# A nanobody against a heme-degrading domain-containing protein

The nanobody covered a largely helical surface on its target, a heme-degrading domain-containing protein from Microbacteriaceae. Acidic side chains lined one helix, with arginines and small hydrophobic patches nearby.

Target sequence: MSDPVPGSGIPLSARIRQEEDELDFGSFGYDTAWRIGTWLTERARADSLPVAISIVFGLQRVFHAAMPGTSADNDRWLARKQRVVATYGASSYRVGAEFRERGEDFATHSGYDPAEYAAHGGAVPIRVGGAIVGSVAVSGLAQDADHDLVVEALRAALAAQHAR

Starting nanobody: QVQLVESGGSLVQPGGSLRLSCAASGRTYDIYAMGWFRQAPGKEREFVAAIKWLSGTTNYADSAKGRFTLSRDNTKNTVYLQMNSLKPDDTAVYYCAASKRSLGPDKLSAYDYWGQGTQVTVSS

Co-folded model of the target and the binder:
């Protein structure tokens, strides 16, 4: 426990937190949500990814797309991941990592209904001036791949925003 | 602008071991994966191993499984390829590569930055 695992000198949750701290937008409106959603959709189409995509501002769904190979189960996963973001103010991957690093299982130790909450990678907060205003989520791949795909989309959008 | 510097390539006997290192510098904040590829004389560059930068999840070519271990030091932006039970067929120039794409860690086309290569020779 006290010795680091080879190749992981900093805990996963701390690395995800550092990543999230860097994803802070100057503005994030409906046009930004559209650009990120279509970016993810086009990436999923190009690579034949069986994913579903969701962007919410609070309780409002502002983007949703589903690729071949998905079903209503993916929609439930999107909602479960996004509820974790809304509740914890952190990505669903970070929350899950924090529980596992304490030797705990989110589904049994959080006090939240596992049918409605899933601390699995794939939902990332939308942060504007430090405040969380929503989340972007993907469901359909391994949890680290879902998470990284969302982060990649957010980084691309942030870079475009800074270039203006 | 990411720069990759490999080290550790050497001449070894069959059955021997080597550890390759690759240090990344420059604009590394959006690197999603680092990997090793190799190219033997007269052959095309082929995938050896890759590690996802955030999760530490590894992916290995069939020829490397069980013999090679890829690891990362998160604090130094460095990856290591531990190669054990080396065979003459492992003789190649080994290239470190870094990807700004979150998917496809085993595909040449997914990698945006490349090192200069380090020679590994396994000689009977």
């Amino acid at each position: 426990m006290s010795d680091p695992v080879p190749g992981s000198g900093i805990p996963l949750s701390a690395r995800i937190r550092q990543e999230e701290d860097e994803l802070d937008f100057g503005s994030f409106g409906y046009d930004t949500a559209w650009r990120i959603g279509t970016w993810l959709t086009e990436r999923a189409r190009a690579d034949s990814l069986p994913v579903a995509i969701s962007i919410v501002f609070g309780l409002q769904r502002v983007f949703h797309a589903a690729m071949p190979g998905t079903s209503a189960d993916n929609d439930r996963w999107l909602a479960r991941k996004q509820r974790v973001v809304a509740t914890y103010g952190a990505s669903s991957y970070r929350v899950g990592a924090e529980f596992r690093e304490r030797g705990e299982d989110f589904a049994t130790h959080s006090g939240y209904d596992p049918a409605e909450y899933a601390a699995h990678g794939g939902a990332v907060p939308i942060r504007v001036g430090g405040a969380i205003v929503g989340s972007v989520a993907v469901s359909g791949l391994a949890q680290d791949a879902d998470h990284d795909l969302v982060v990649e989309a957010l980084r691309a959008a942030l870079a475009a925003q800074h270039a203006r | 602008q990411v720069q990759l510097v490999e080290s550790g390539g050497s001449l070894v006997q069959p059955g021997g071991s080597l550890r390759l290192s690759c240090a990344a510098s420059g604009r590394t904040y959006d690197i999603y994966a680092m990997g090793w590829f190799r190219q033997a004389p007269g052959k095309e560059r082929e995938f050896v191993a890759a590690i996802k930068w955030l999760s530490g999840t590894t992916n290995y070519a069939d020829s490397a499984k069980g013999r090679f271990t890829l690891s990362r030091d998160n604090t130094k932006n460095t990856v290591y390829l531990q190669m054990n039970s080396l065979k003459p067929d492992d003789t190649a120039v080994y290239y470190c590569a870094a990807s700004k794409r979150s998917l496809g860690p085993d595909k040449l086309s997914a990698y945006d930055y490349w090192g200069q290569g380090t020679q590994v020779t396994v000689s009977s």

All structures and changes in binding described here were predicted, not measured. Residues are numbered sequentially along each chain, and every mutant was made from the template, the best nanobody up to that point.

## Arg101Asn + Leu103Phe

With Arg101Asn + Leu103Phe in CDR3, the nanobody was predicted to bind far less tightly. Arg101 had formed a salt bridge with target Asp47, despite lying near target Arg43, and Leu103 had rested against target Leu49. The mutant could not be placed reliably, and the effects of lost charge and added bulk were inseparable.

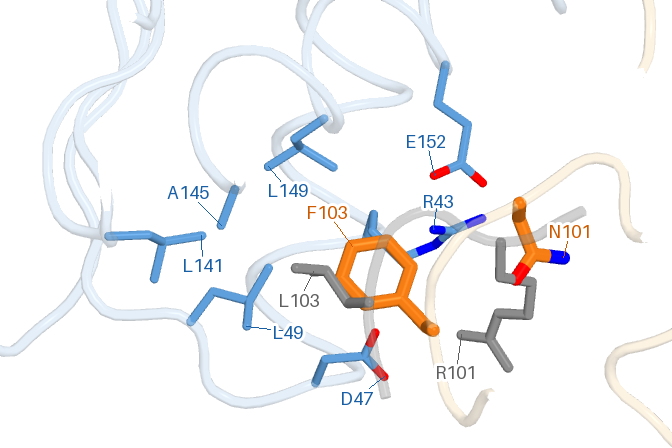
Arg101Asn + Leu103Phe, with old side chains gray, new ones orange, and target residues including Arg43, Asp47 and Leu49 blue. In every panel, a dashed line is a polar contact in that particular model; the text goes by what most predictions agree on, which may be fewer bonds.

## Asp30Ala

Against the template, the Asp30Ala mutant lost heavily on predicted affinity. Its binding orientation was uncertain, and since this CDR1 aspartate had only grazed target Arg155, the contacts did not explain so large a loss.

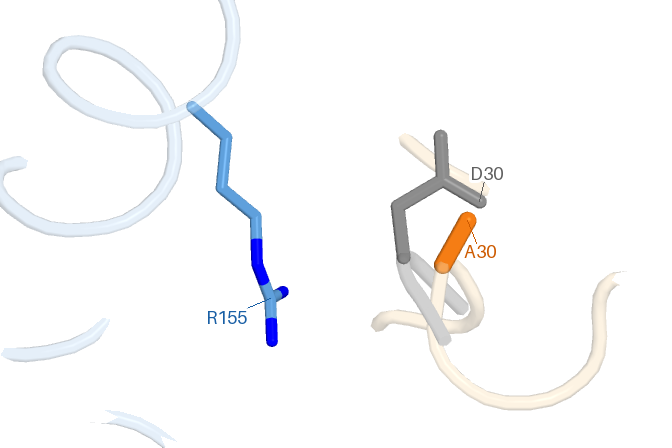
Asp30Ala, overlaid on the template's pose, beside target Arg155.

## Thr57Ile

In the Thr57Ile mutant, modelled binding was much weaker than in the template. The CDR2 threonine had hydrogen-bonded to target Asp144. Isoleucine has no hydroxyl, but without a dependable structure, that difference could not be established as the cause.

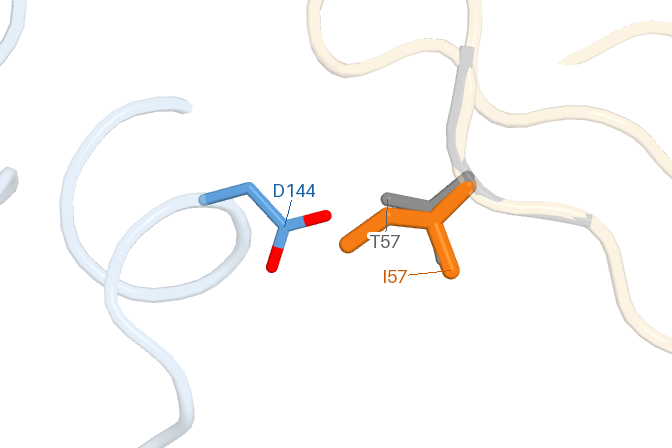
Thr57Ile, overlaid on the template's pose, beside target Asp144.

## Tyr32Asn

With Tyr32Asn in CDR1, the nanobody was expected to bind far less tightly. The tyrosine had lain against target Asp148, Glu152 and Arg155, hydrogen-bonding to Arg155 and the Glu152 backbone. No clear binding mode emerged; asparagine was probably too small to cover this stretch of helix.

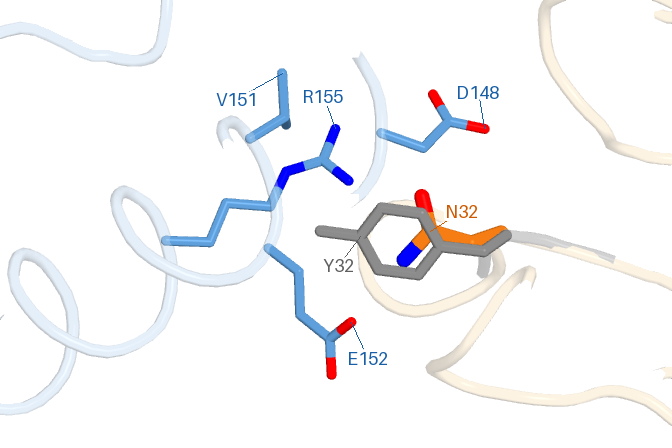
Tyr32Asn, overlaid on the template's pose, with target Asp148, Val151, Glu152 and Arg155.

## Leu54Met

Against the template, the Leu54Met mutant lost on computed affinity. The CDR2 leucine had nestled among target Leu12, Arg15, Ile16 and Tyr93. Methionine exchanged Tyr93 for target Glu19 and added a backbone hydrogen bond to Arg15, while nanobody Arg101 lost its charge interactions with target Arg43 and Asp47. A branched side chain apparently fitted this patch better than a flexible, linear one.

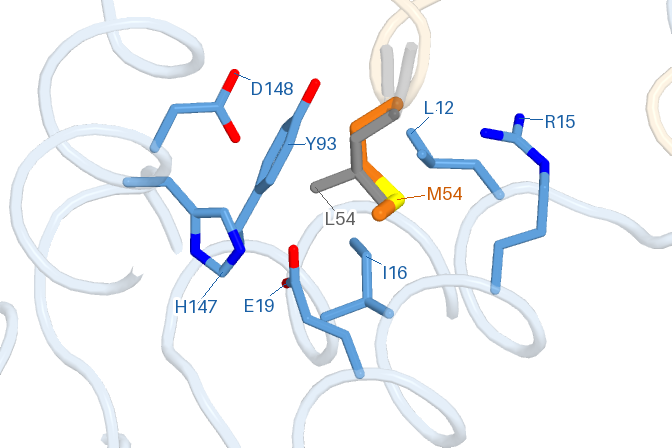
Leu54Met among target Leu12, Arg15, Ile16, Glu19 and Tyr93.

## Lys52Tyr

In the Lys52Tyr mutant, predicted binding was far weaker than in the template. The CDR2 lysine had formed a salt bridge with target Asp144, which a neutral ring cannot reproduce. That was a plausible cause, although the mutant's own contacts remained undefined.

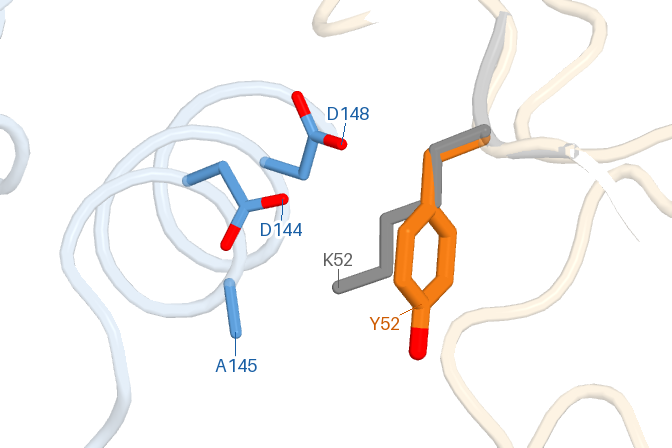
Lys52Tyr, overlaid on the template's pose, with target Asp144, Ala145 and Asp148.

## Ser55Thr + Thr57Ile

With Ser55Thr + Thr57Ile, the nanobody was computed to bind much less tightly. Both original CDR2 residues had hydrogen-bonded to target Asp144, and the mutant had no convincing placement. Because Thr57Ile alone had already been costly in this background, the effect of Ser55Thr was unknown. The starting nanobody remained the template.

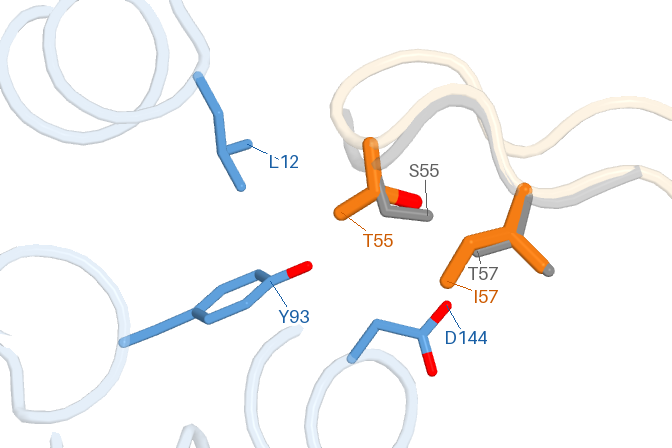
Ser55Thr + Thr57Ile, overlaid on the template's pose, with target Leu12, Tyr93 and Asp144.

## Tyr29Asp + Tyr32Phe

Against the template, the Tyr29Asp + Tyr32Phe mutant won on predicted affinity, and both CDR1 mutations were kept. Phe32 gave up the tyrosine's hydrogen bonds but still covered target Asp148, Glu152 and Arg155, and also reached Val151. Position 29 lost its backbone hydrogen bond to Arg155 and brought a negative charge near target Glu22.

Elsewhere, nanobody Asp30 settled against Arg155, while Thr75 left target Ile10 and Arg101 lost its bridge to target Asp47. Neither mutation could be credited alone, but comparison with Tyr32Asn suggested that the ring mattered more than its hydroxyl.

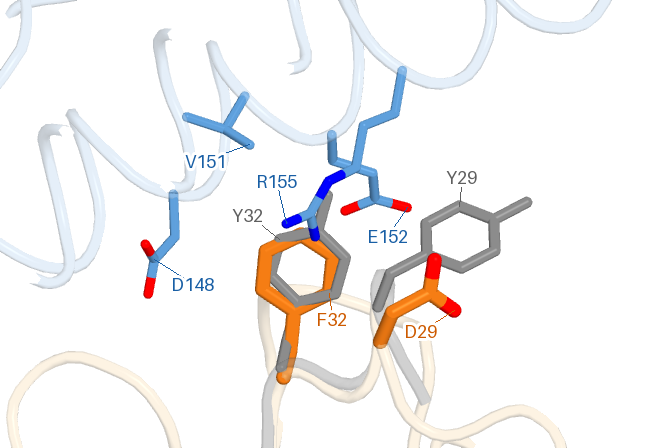
Tyr29Asp + Tyr32Phe with target Asp148, Val151, Glu152 and Arg155.

## Asp29Ser

In the Asp29Ser mutant, modelled binding was stronger than in the template, which it replaced. Serine restored the backbone hydrogen bond to target Arg155 and presumably relieved repulsion from target Glu22. This seemed to outweigh the packing lost between nanobody Asp30 and Arg155, and between nanobody Asn74 and target Ser8.

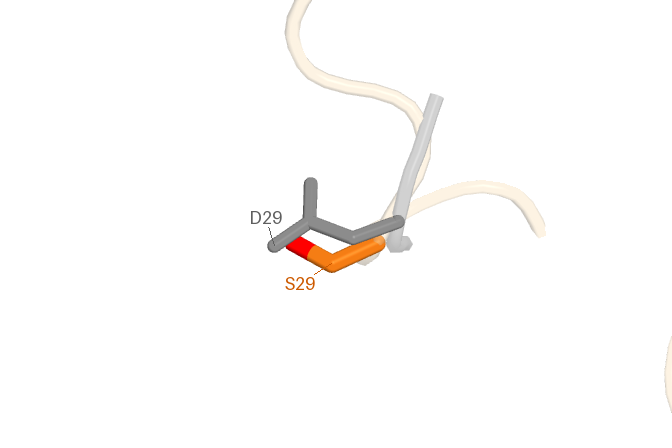
Asp29Ser, with no target residue near enough to be drawn.

## Ser102Met

With Ser102Met in CDR3, the nanobody was predicted to bind far less tightly. Serine had fitted against target Asp148 and Glu152, hydrogen-bonding to the latter through both backbone and side chain. The mutant complex was poorly defined, but methionine lacks the hydroxyl and probably crowded the site.

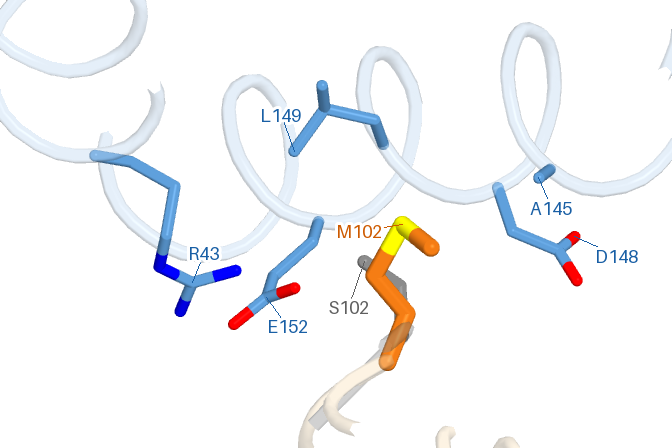
Ser102Met with target Asp148, Leu149 and Glu152.

## Ser55Asp + Arg101Lys

Against the template, the Ser55Asp + Arg101Lys mutant lost greatly on expected affinity. Ser55 had hydrogen-bonded to target Asp144, whereas Arg101 by now only brushed target Glu152. Repulsion between the new aspartate and Asp144 was a reasonable inference, though the mutations were not separated and no reliable arrangement emerged.

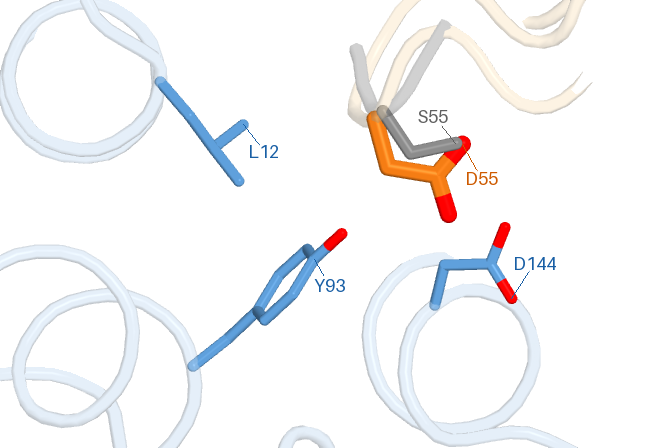
Ser55Asp, overlaid on the template's pose, with target Leu12, Tyr93 and Asp144.

## Gly56Glu

In the Gly56Glu mutant, computed binding was stronger than in the template, and the mutation was carried forward. The CDR2 glycine had made no lasting contact, whereas glutamate formed a salt bridge with target Arg15. Nanobody framework residue Asn74 also gained a hydrogen bond to the backbone of target Ile10. The added charge pairing likely contributed to the gain.

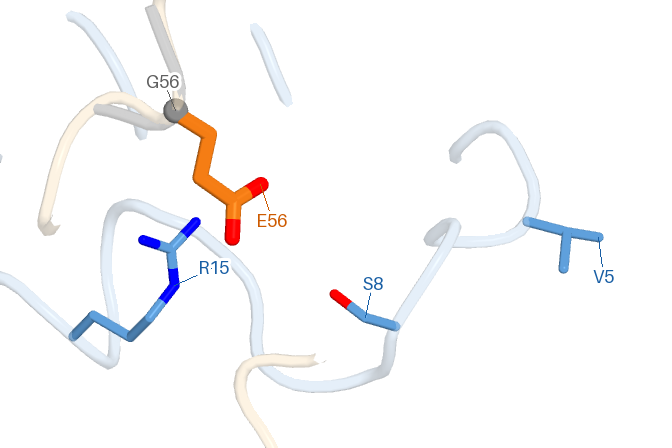
Gly56Glu with target Val5, Ser8 and Arg15.

## Glu56Asp + Leu103His

With Glu56Asp + Leu103His, the nanobody was expected to bind much less tightly. Glu56 had paired with target Arg15, and Leu103 had touched target Leu49 and Leu141. The shorter acid might have fallen short of the arginine, or polar histidine might have suited the leucines poorly. The mutant's uncertain placement left both possibilities open.

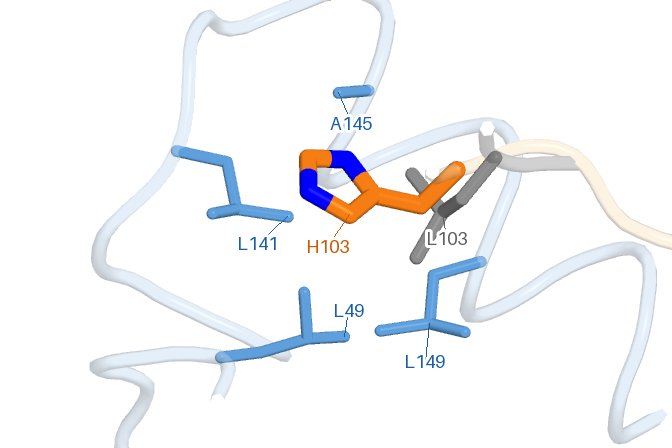
Leu103His with target Leu49, Leu141, Ala145 and Leu149.

## Thr57Ile + Ala110Val

Against the template, the Thr57Ile + Ala110Val mutant won on predicted affinity and took its place. Ile57 leaned against target Asp144 instead of hydrogen-bonding to it, and nanobody Ser55 lost its hydrogen bond to the same residue. Position 110, in CDR3, made no persistent target contact before or after.

These contacts did not explain the gain. Thr57Ile had been strongly unfavorable in the starting nanobody, so the reversal could have reflected Ala110Val, the intervening mutations, or both.

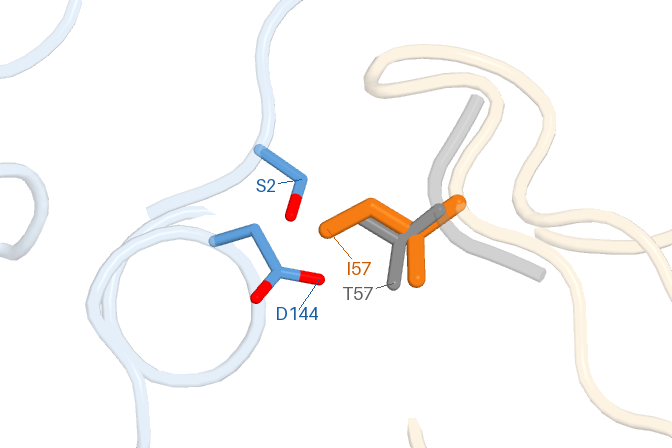
Thr57Ile with target Ser2 and Asp144.

## Leu103Gln

In the Leu103Gln mutant, modelled binding was far weaker than in the template. Leucine had occupied a nonpolar patch formed by target Leu49, Leu141 and Ala145. The mutant gave no trustworthy structure, but a polar amide would probably have been costly to bury there.

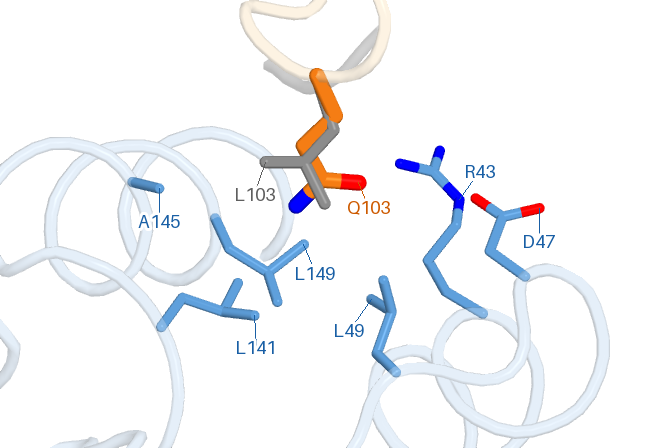
Leu103Gln, overlaid on the template's pose, with target Leu49, Leu141 and Ala145.

## Leu54Ala

With Leu54Ala, the nanobody was predicted to bind far less tightly. Alanine kept the backbone hydrogen bond that Leu54 now made to target Arg15, but lost the packing against target Leu12, Arg15, Ile16 and Tyr93. Nanobody Asn74 shifted from target Gly9 and Ile10 to Ser8, which also gained a hydrogen bond with nanobody Glu56. Together with Leu54Met, this implied that both the bulk and the shape of leucine mattered.

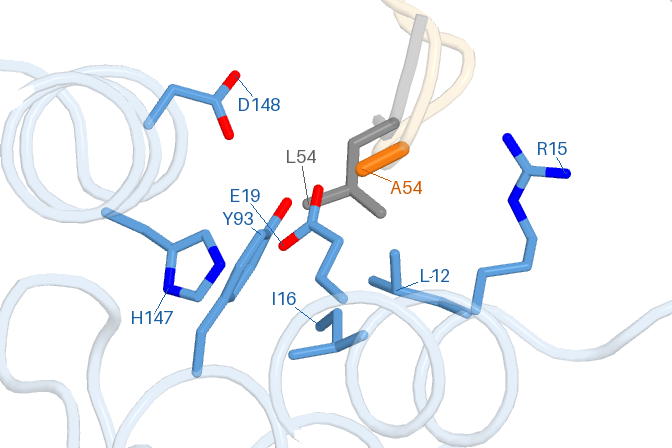
Leu54Ala with target Leu12, Arg15, Ile16 and Tyr93.

## The final design and the target's preferences

The best design combined Tyr29Ser + Tyr32Phe + Gly56Glu + Thr57Ile + Ala110Val and was predicted to bind far more tightly than the starting nanobody, through a confidently modelled interface.

Final nanobody: QVQLVESGGSLVQPGGSLRLSCAASGRTSDIFAMGWFRQAPGKEREFVAAIKWLSEITNYADSAKGRFTLSRDNTKNTVYLQMNSLKPDDTAVYYCAASKRSLGPDKLSVYDYWGQGTQVTVSS

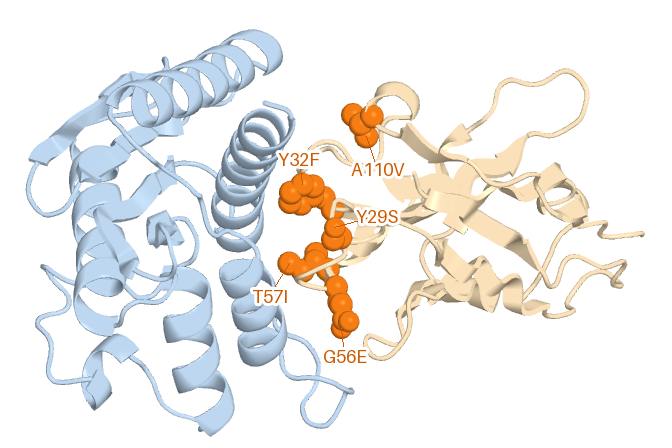
The final complex, with the target pale blue, the nanobody pale orange, and side chains that differ from the start as orange spheres.

The predictions favored leucines on the target's hydrophobic patches: nanobody Leu54 against target Leu12, Ile16 and Tyr93, and Leu103 against target Leu49, Leu141 and Ala145. Along the acidic helix, they favored an aromatic ring at nanobody position 32, lysine at 52 for target Asp144, and serine at 102 for target Glu152. Serine was preferred to aspartate at position 29. Glutamate at 56 helped, although its bridge to target Arg15 was not evident in the final complex, and the merit of isoleucine at 57 depended on context.

The predictions argued against shrinking the side chains at 32 or 54, removing the charge at 30 or 52, placing a long nonpolar residue at 102 or a polar one at 103, and, less certainly, putting an acid at 55 beside target Asp144.